The target is a HIRAN domain-containing protein.

Target sequence: MAETMKFSVPIPKGYRIYFGNLDLAGIGYRKDAALKALNSSKAEFILEPEPGNKHDSNAIMVICKTHGFFGLTKRRHIGYIPKDVAAVIAEHDINDLLFRPRSLWIGDRGGLELSFDLLGSKELYSEFFSKS

Starting binder sequence: MKLSLKEILLIIILGLLYDLFEDQIFDLLFKLFGFKEAMDRPYLKNEDGDYYYYPADMSEEEARIYAEFDEQGYETYDEYEEFAEEYRARQ

Predicted starting complex, target first:
């Protein structure tokens, strides 16, 4: 049965949505990793550039890290930032974007669609989106 | 804390076993009960029947506020503060 689950994730003080309601690219090849990542309440999501990517030198991986009882880290690659958004990010030296999941759709046939936001500093918003 | 050496070793062993088998436990629960029931998160259900999963350290009230905040299409922390204040005044 197809299901939609949504997430209530805070926007930290001083932050705002830079890119809203993005669809995670490549999740179809990483369904198991994505489900396990989104199950964890202790998951930390990290944006990690992949400059050696043969298809897109601007590729940005979305990595989920979780920490076990003794601090063992499980690292899961759940997908990519959409290509057009990754290209905009590459034009700027930014290290402070935050991943904010919004909704997960699980289809009858096991397909996954994850919607998310990228958050950034409110103070730097105008600078980031100026073309100069 | 008054723990024997055997009790300390058992806790360590159980922690290591959990770290090794967490994924298999999730896989079994997901197969048996589906993703909704396998989730290790609190949730609420809104008036439209949507499920919203939220961090364990967030109150249910705050989770409802964020759920409605997101449905309005707001984008900034400052809008959250204003919306939350208005929301609480209506209750």
């Amino acid at each position: 049965m197809a299901e939609t689950m949504k997430f209530s994730v805070p926007i930290p003080k001083g932050y705002r949505i830079y890119f809203g309601n993005l669809d995670l690219a490549g999740i179809g090849y990483r369904k198991d990793a994505a489900l396990k990542a989104l199950n964890s309440s202790k998951a930390e999501f990290i944006l990690e550039p992949e400059p050696g990517n043969k298809h897109d030198s601007n590729a940005i991986m979305v990595i989920c890290k979780t920490h076990g009882f003794f601090g063992l880290t499980k690292r899961r690659h759940i997908g990519y930032i959409p290509k057009d958004v990754a290209a905009v990010i590459a034009e700027h030296d930014i290290n402070d974007l935050l991943f904010r999941p919004r909704s997960l759709w699980i289809g009858d046939r096991g397909g996954l669609e994850l919607s998310f936001d990228l958050l950034g500093s409110k103070e730097l918003y105008s600078e980031f989106f100026s073309k100069s | 804390m008054k723990l024997s050496l055997k009790e300390i070793l058992l806790i360590i062993i159980l922690g290591l076993l959990y770290d090794l088998f967490e994924d298999q436990i999730f896989d079994l629960l997901f197969k048996l009960f589906g993703f909704k029931e396998a989730m290790d998160r609190p949730y609420l259900k809104n008036e439209d029947g949507d499920y919203y999963y939220y961090p364990a350290d967030m109150s249910e009230e705050e989770a409802r506020i964020y759920a409605e905040f997101d449905e309005q299409g707001y984008e900034t922390y400052d809008e959250y503060e204003e919306f939350a204040e208005e929301y609480r005044a209506r209750q």

All structures and outcomes described here are computed predictions, and none comes from an experiment.

Trial 1. Claim: the binder with the swap E75->K and the starting design bind the target about equally. True or false?

Prediction: False; the variant is predicted to bind better. In a binder loop, E75 forms a salt bridge with target R16, rests against target I17 and shares a backbone hydrogen bond with it. Lysine keeps the I17 contacts but gives up the salt bridge. Elsewhere, binder M58 gains contact with target S8, and binder D19 loses touch with target L72. These changes do not readily explain the gain. K75 is carried forward.

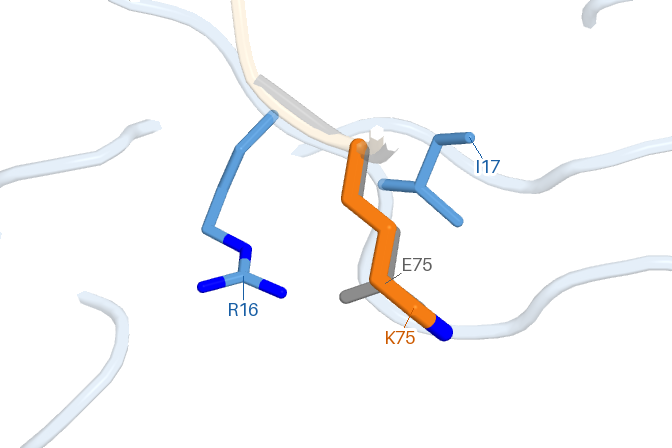
E75->K beside target R16 and I17, with the old side chain in gray, the new one in orange and target residues in blue. The close-ups each come from a single predicted structure, whose polar contacts are dashed; the text goes by what most predictions agree on, which may be fewer bonds.

Trial 2. If the M58->Y variant were made, would it lose grip on the target?

Prediction: Yes, its grip is expected to be far looser than that of the best design so far. The binder's loop methionine lies against target S8 and P10, and with tyrosine there the binder has no reliable placement. A rigid ring may be too bulky for a spot that suits a flexible chain. M58 stays.

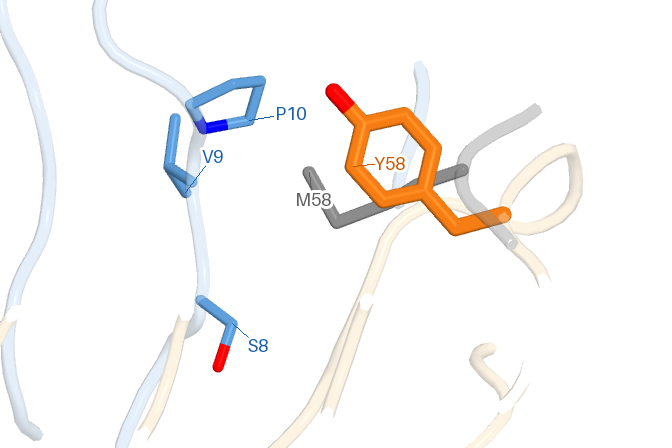
M58->Y near target S8, V9 and P10.

Trial 3. How does F69->W in the binder look for binding?

Prediction: Very poor; modelled binding deteriorates sharply. F69, on the binder's second helix, makes a hydrophobic contact with target I11. With tryptophan, the arrangement of the complex becomes uncertain, possibly because the larger ring does not fit. The swap is dropped.

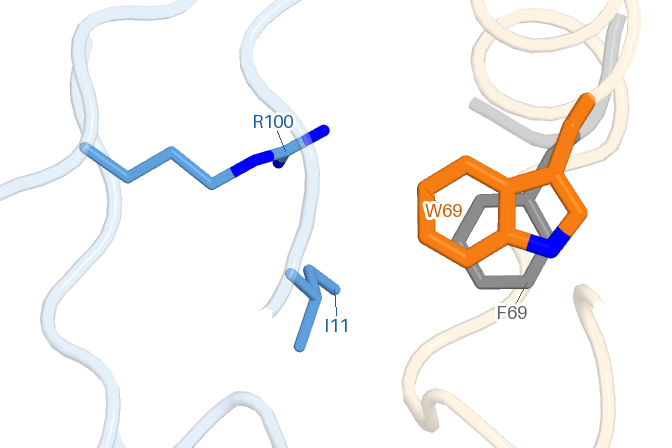
F69->W with target I11 and R100.

Trial 4. With R41->Q/M58->L, does the binder become less sticky toward the target?

Prediction: No, it is predicted to be about equally sticky. Binder loop residue R41 touches target F7 and S41 and hydrogen bonds to the backbone of target L38 and S40. Glutamine keeps only the L38 bond and the S41 contact. Leucine at binder position 58 holds on to target P10 but not S8.

Meanwhile, binder Y54 and P55 meet target S8 and P10 respectively, and binder D70 gains a salt bridge with target R102. These gains may offset the losses. Neither swap is kept.

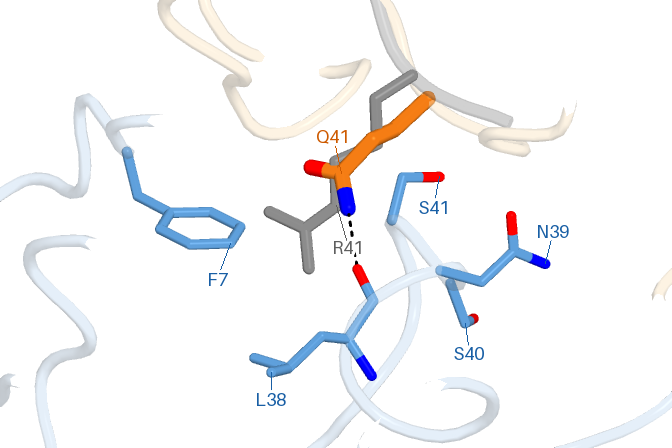
R41->Q among target F7, L38, N39, S40 and S41.

Trial 5. Claim: the L16->F variant and the best design so far bind the target about equally. True or false?

Prediction: True, their computed binding is about equal. Leucine and phenylalanine at this position in the binder's first helix both lean on F70 in a target loop. An aliphatic side chain seems to serve as well as a ring, and L16 remains.

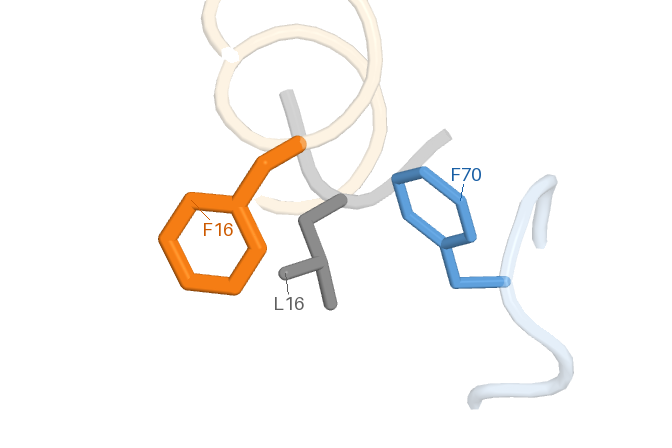
L16->F next to target F70.

Trial 6. If the M39->F variant were made, would it lose grip on the target?

Prediction: No, its expected grip stays about the same. Binder loop residue M39 sits against L38 and N39 at the end of a target helix. Phenylalanine touches only N39, which binder F35 and R41 now reach as well. The contacts appear to shift without a net benefit, and M39 is retained.

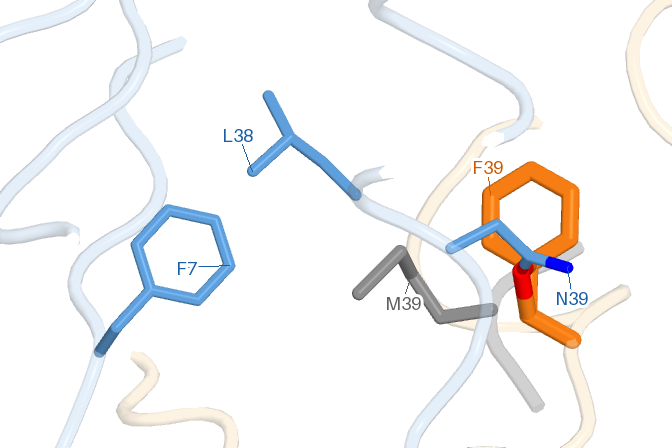
M39->F with target F7, L38 and N39.

Trial 7. How does A63->N/Y77->S look for binding?

Prediction: Very poor; predicted binding falls steeply. A63, in the binder's second helix, hydrogen bonds through its backbone to target S8. Y77, in the third helix, lies across target I11, P12 and K13 and pairs its backbone with that of target Y15. The variant has no dependable bound structure. Serine may strip away a broad packing surface, or asparagine may crowd a close approach, but the effects cannot be separated. Both swaps are discarded.

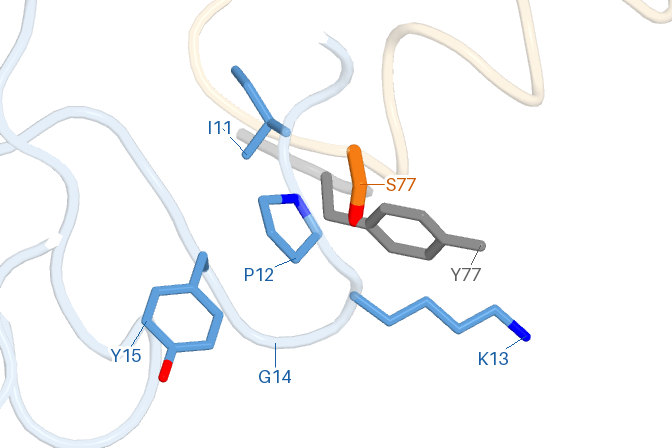
Y77->S along the target stretch from I11 to Y15.

Trial 8. With P55->W/Y66->Q, does the binder become less sticky toward the target?

Prediction: Yes, it is modelled as less sticky. Binder loop residue P55 only grazes target S8 and P10, while Y66 in the second helix rests on target P10 and hydrogen bonds to the backbone of target I11. Where the variant sits is unclear. Added bulk in the loop, loss of proline's stiffness or loss of the ring at 66 could each contribute. Neither swap goes forward.

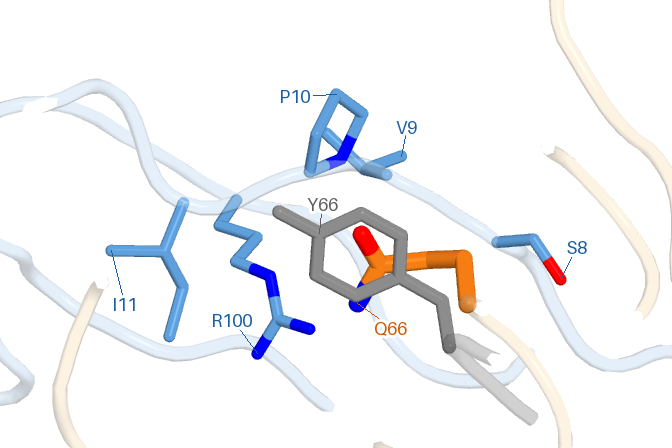
Y66->Q near target S8, V9, P10, I11 and R100.

Trial 9. Claim: the Y66->W variant and the best design so far bind the target about equally. True or false?

Prediction: False; the variant's computed binding is better. Tryptophan gives up tyrosine's hydrogen bond to the target I11 backbone, but lies against both P10 and I11. Binder D78 also settles against target K122, while binder M58 leaves target S8. Wider coverage of the nonpolar patch plausibly outweighs the lost bond. W66 joins K75 in the best design so far.

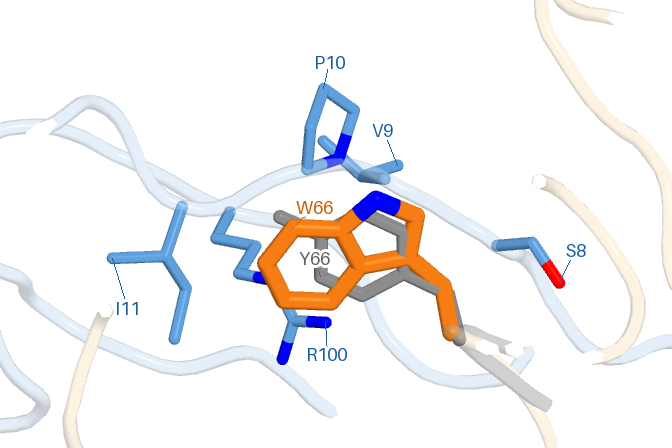
Y66->W near target S8, V9, P10, I11 and R100.

Trial 10. If the R41->E/F69->R variant were made, would it lose grip on the target?

Prediction: Yes, its grip is predicted to loosen greatly. Binder R41 donates hydrogen bonds to the backbone of target L38 and S40, which glutamate's side chain cannot do. Binder F69 covers target I11, where arginine would put a charge against a hydrophobic side chain. Either mismatch could be responsible, and the variant yields no trustworthy complex to inspect. Both swaps are dropped.

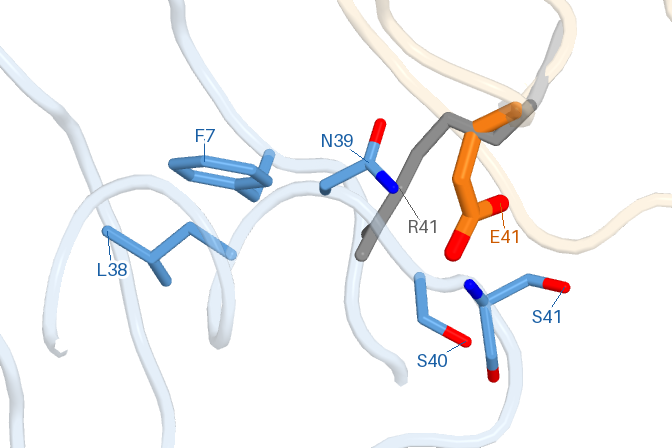
R41->E among target F7, L38, N39, S40 and S41.

Trial 11. How does D40->N/Y53->F look for binding?

Prediction: Promising: modelled binding improves. Binder loop position 40 keeps its backbone hydrogen bond to target N39. In the binder's second strand, F53 contacts target M5 and F7 and pairs with the backbone of target K6 and S8, just as tyrosine does. The contacts therefore leave the gain unexplained. Shedding a charge or a hydroxyl might make burial less costly, but neither swap can be credited alone. Both are carried forward.

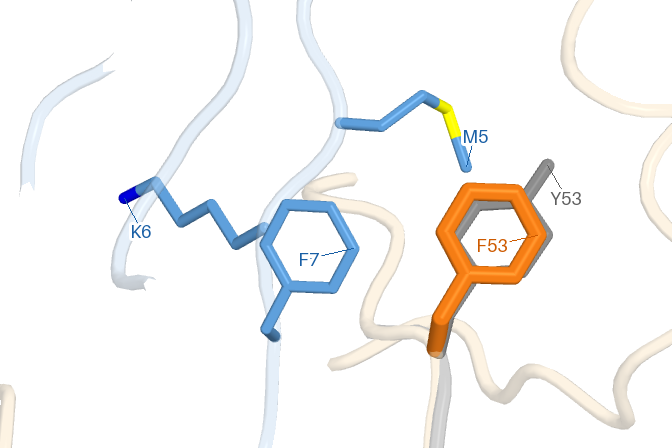
Y53->F beside target M5, K6 and F7.

Trial 12. With I12->F/Y51->V, does the binder become less sticky toward the target?

Prediction: No, it is expected to be about as sticky as before. Position 12 in the binder's first helix meets target F70 with either side chain. In the binder's second strand, valine preserves Y51's contact with target M5 and its backbone pairing with target K6. A salt bridge from binder E71 to K6 disappears at no evident net cost. The swaps are not kept.

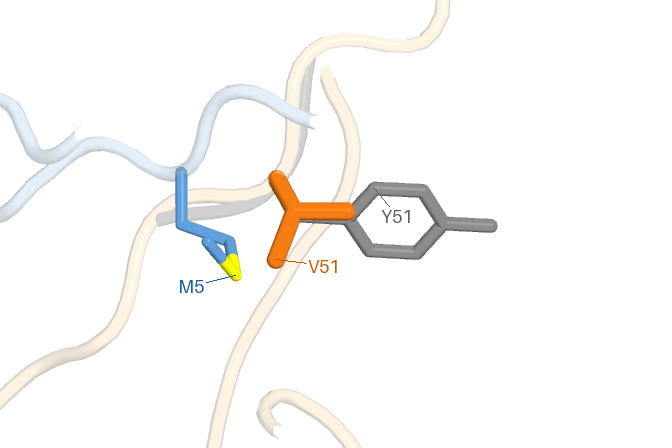
Y51->V next to target M5.

Trial 13. Claim: the F30->Y variant and the best design so far bind the target about equally. True or false?

Prediction: True, they are predicted to bind about equally. Either ring reaches from the binder's first helix to target L35, and the added hydroxyl finds no new partner on the target. F30 stays.

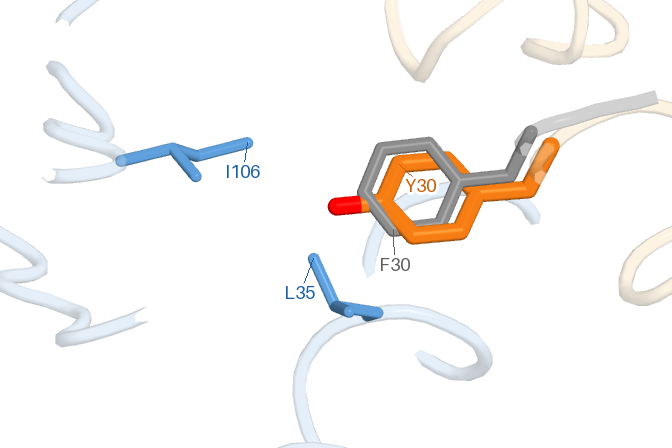
F30->Y with target L35 and I106.

Trial 14. If the I12->F/Y43->W variant were made, would it lose grip on the target?

Prediction: No, its modelled grip is much the same. Binder position 12 still touches target F70, and position 43, in the binder's first strand, has no lasting contact with the target as tyrosine or as tryptophan. The larger side chains reach nothing new, and neither is adopted.

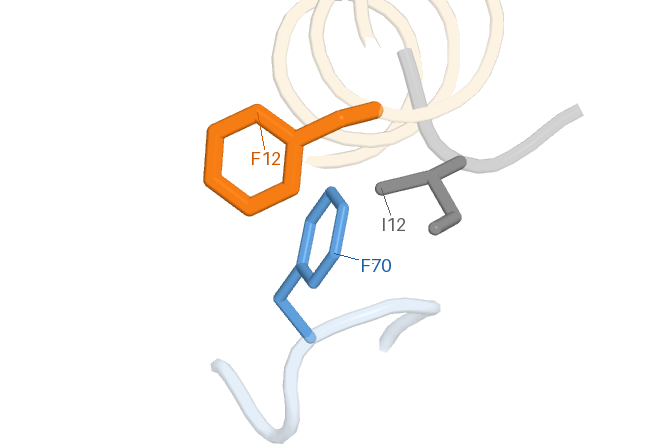
I12->F beside target F70.

Trial 15. How does W66->Y look for binding?

Prediction: Very poor; computed binding deteriorates markedly. Tyrosine restores the hydrogen bond to the target I11 backbone but loses tryptophan's packing against that residue, and binder D70 no longer rests on target R102. This supports the inference from trial 9 that coverage matters more here than the bond. The loss is larger than the earlier gain, though the binder now also carries N40 and F53. W66 is retained.

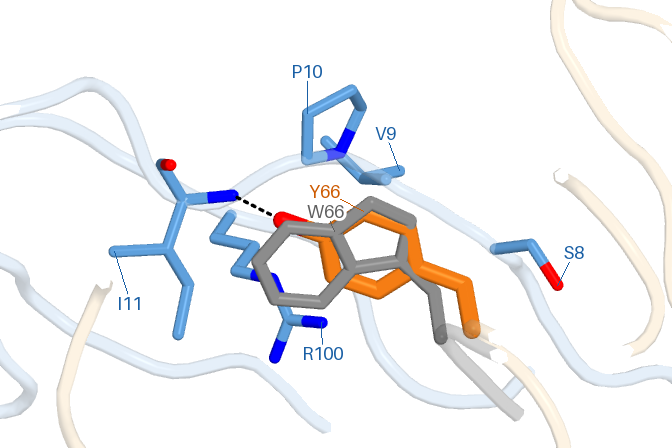
W66->Y near target S8, V9, P10, I11 and R100.

Trial 16. With Y51->V alone, does the binder become less sticky toward the target?

Prediction: No, its predicted stickiness is about equal. This time valine loses contact with target M5, and the salt bridge between binder E71 and target K6 again goes. The backbone hydrogen bond from position 51 to K6 survives, suggesting that strand pairing matters more here than the side chain. Y51 remains.

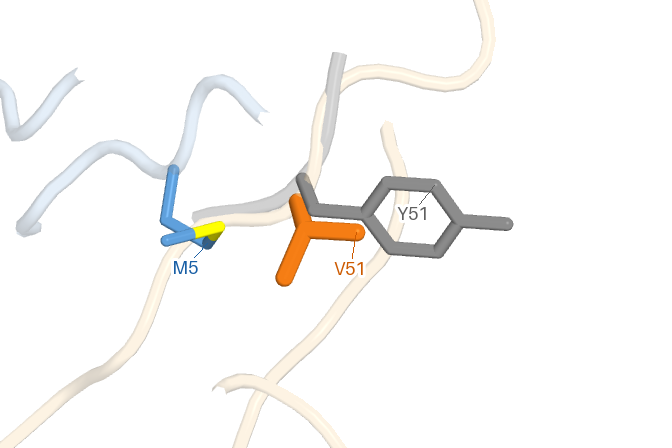
Y51->V with target M5.

Trial 17. Claim: the variant with only I12->F and the best design so far bind the target about equally. True or false?

Prediction: True, modelled binding is about equal. Phenylalanine takes over isoleucine's contact with target F70 and adds no other. As at binder position 16, a ring facing F70 brings no apparent advantage, and I12 stays.

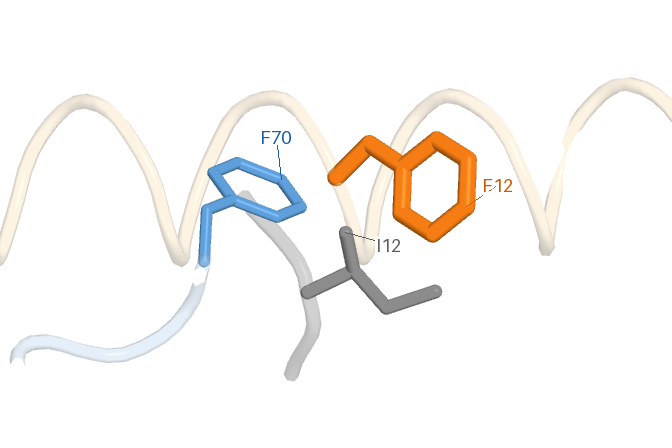
I12->F beside target F70, with the old binder laid onto the new pose.

The best design overall carries D40->N/Y53->F/Y66->W/E75->K. It is predicted to bind far better than the starting design, and its interface is modelled with confidence.

Final binder sequence: MKLSLKEILLIIILGLLYDLFEDQIFDLLFKLFGFKEAMNRPYLKNEDGDYYFYPADMSEEEARIWAEFDEQGYKTYDEYEEFAEEYRARQ

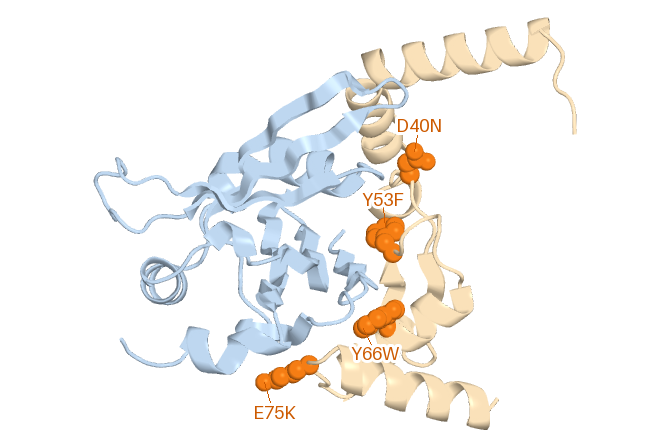
The whole final complex, with the target in pale blue, the binder in pale orange and the side chains that differ from the start as orange spheres.

What does this target want from a binder? The predictions most clearly favor nonpolar coverage of the target loop around P10 and I11. Tryptophan at binder position 66 beats tyrosine in both directions of the swap, and M58, F69 and Y77 cover the same loop. Size must suit each position: tyrosine at 58 and tryptophan at 69 each weaken predicted binding greatly, while leucine at 58 is tolerated alongside Q41. The pairs A63->N/Y77->S, P55->W/Y66->Q and R41->E/F69->R are also disfavored. Each removes an aromatic ring facing this loop, although the partner swap may share the blame.

The modelled interface also pairs the backbone of binder positions 51 and 53 with target K6 and S8. Position 51 accepts tyrosine or valine, and phenylalanine at 53 is favored together with asparagine at 40. Position 41 appears to suit a hydrogen bond donor for the target L38 backbone. At 75, where the binder's backbone pairs with target I17, the predictions prefer lysine to glutamate despite the lost salt bridge.

Binder D23, D27, D50, D70 and D78 form salt bridges with the target's lysines and arginines, though no trial tests them. Binder positions 12, 16, 30 and 39 are served by their original hydrophobic side chains, and the larger aromatic ones tried there bring no predicted gain.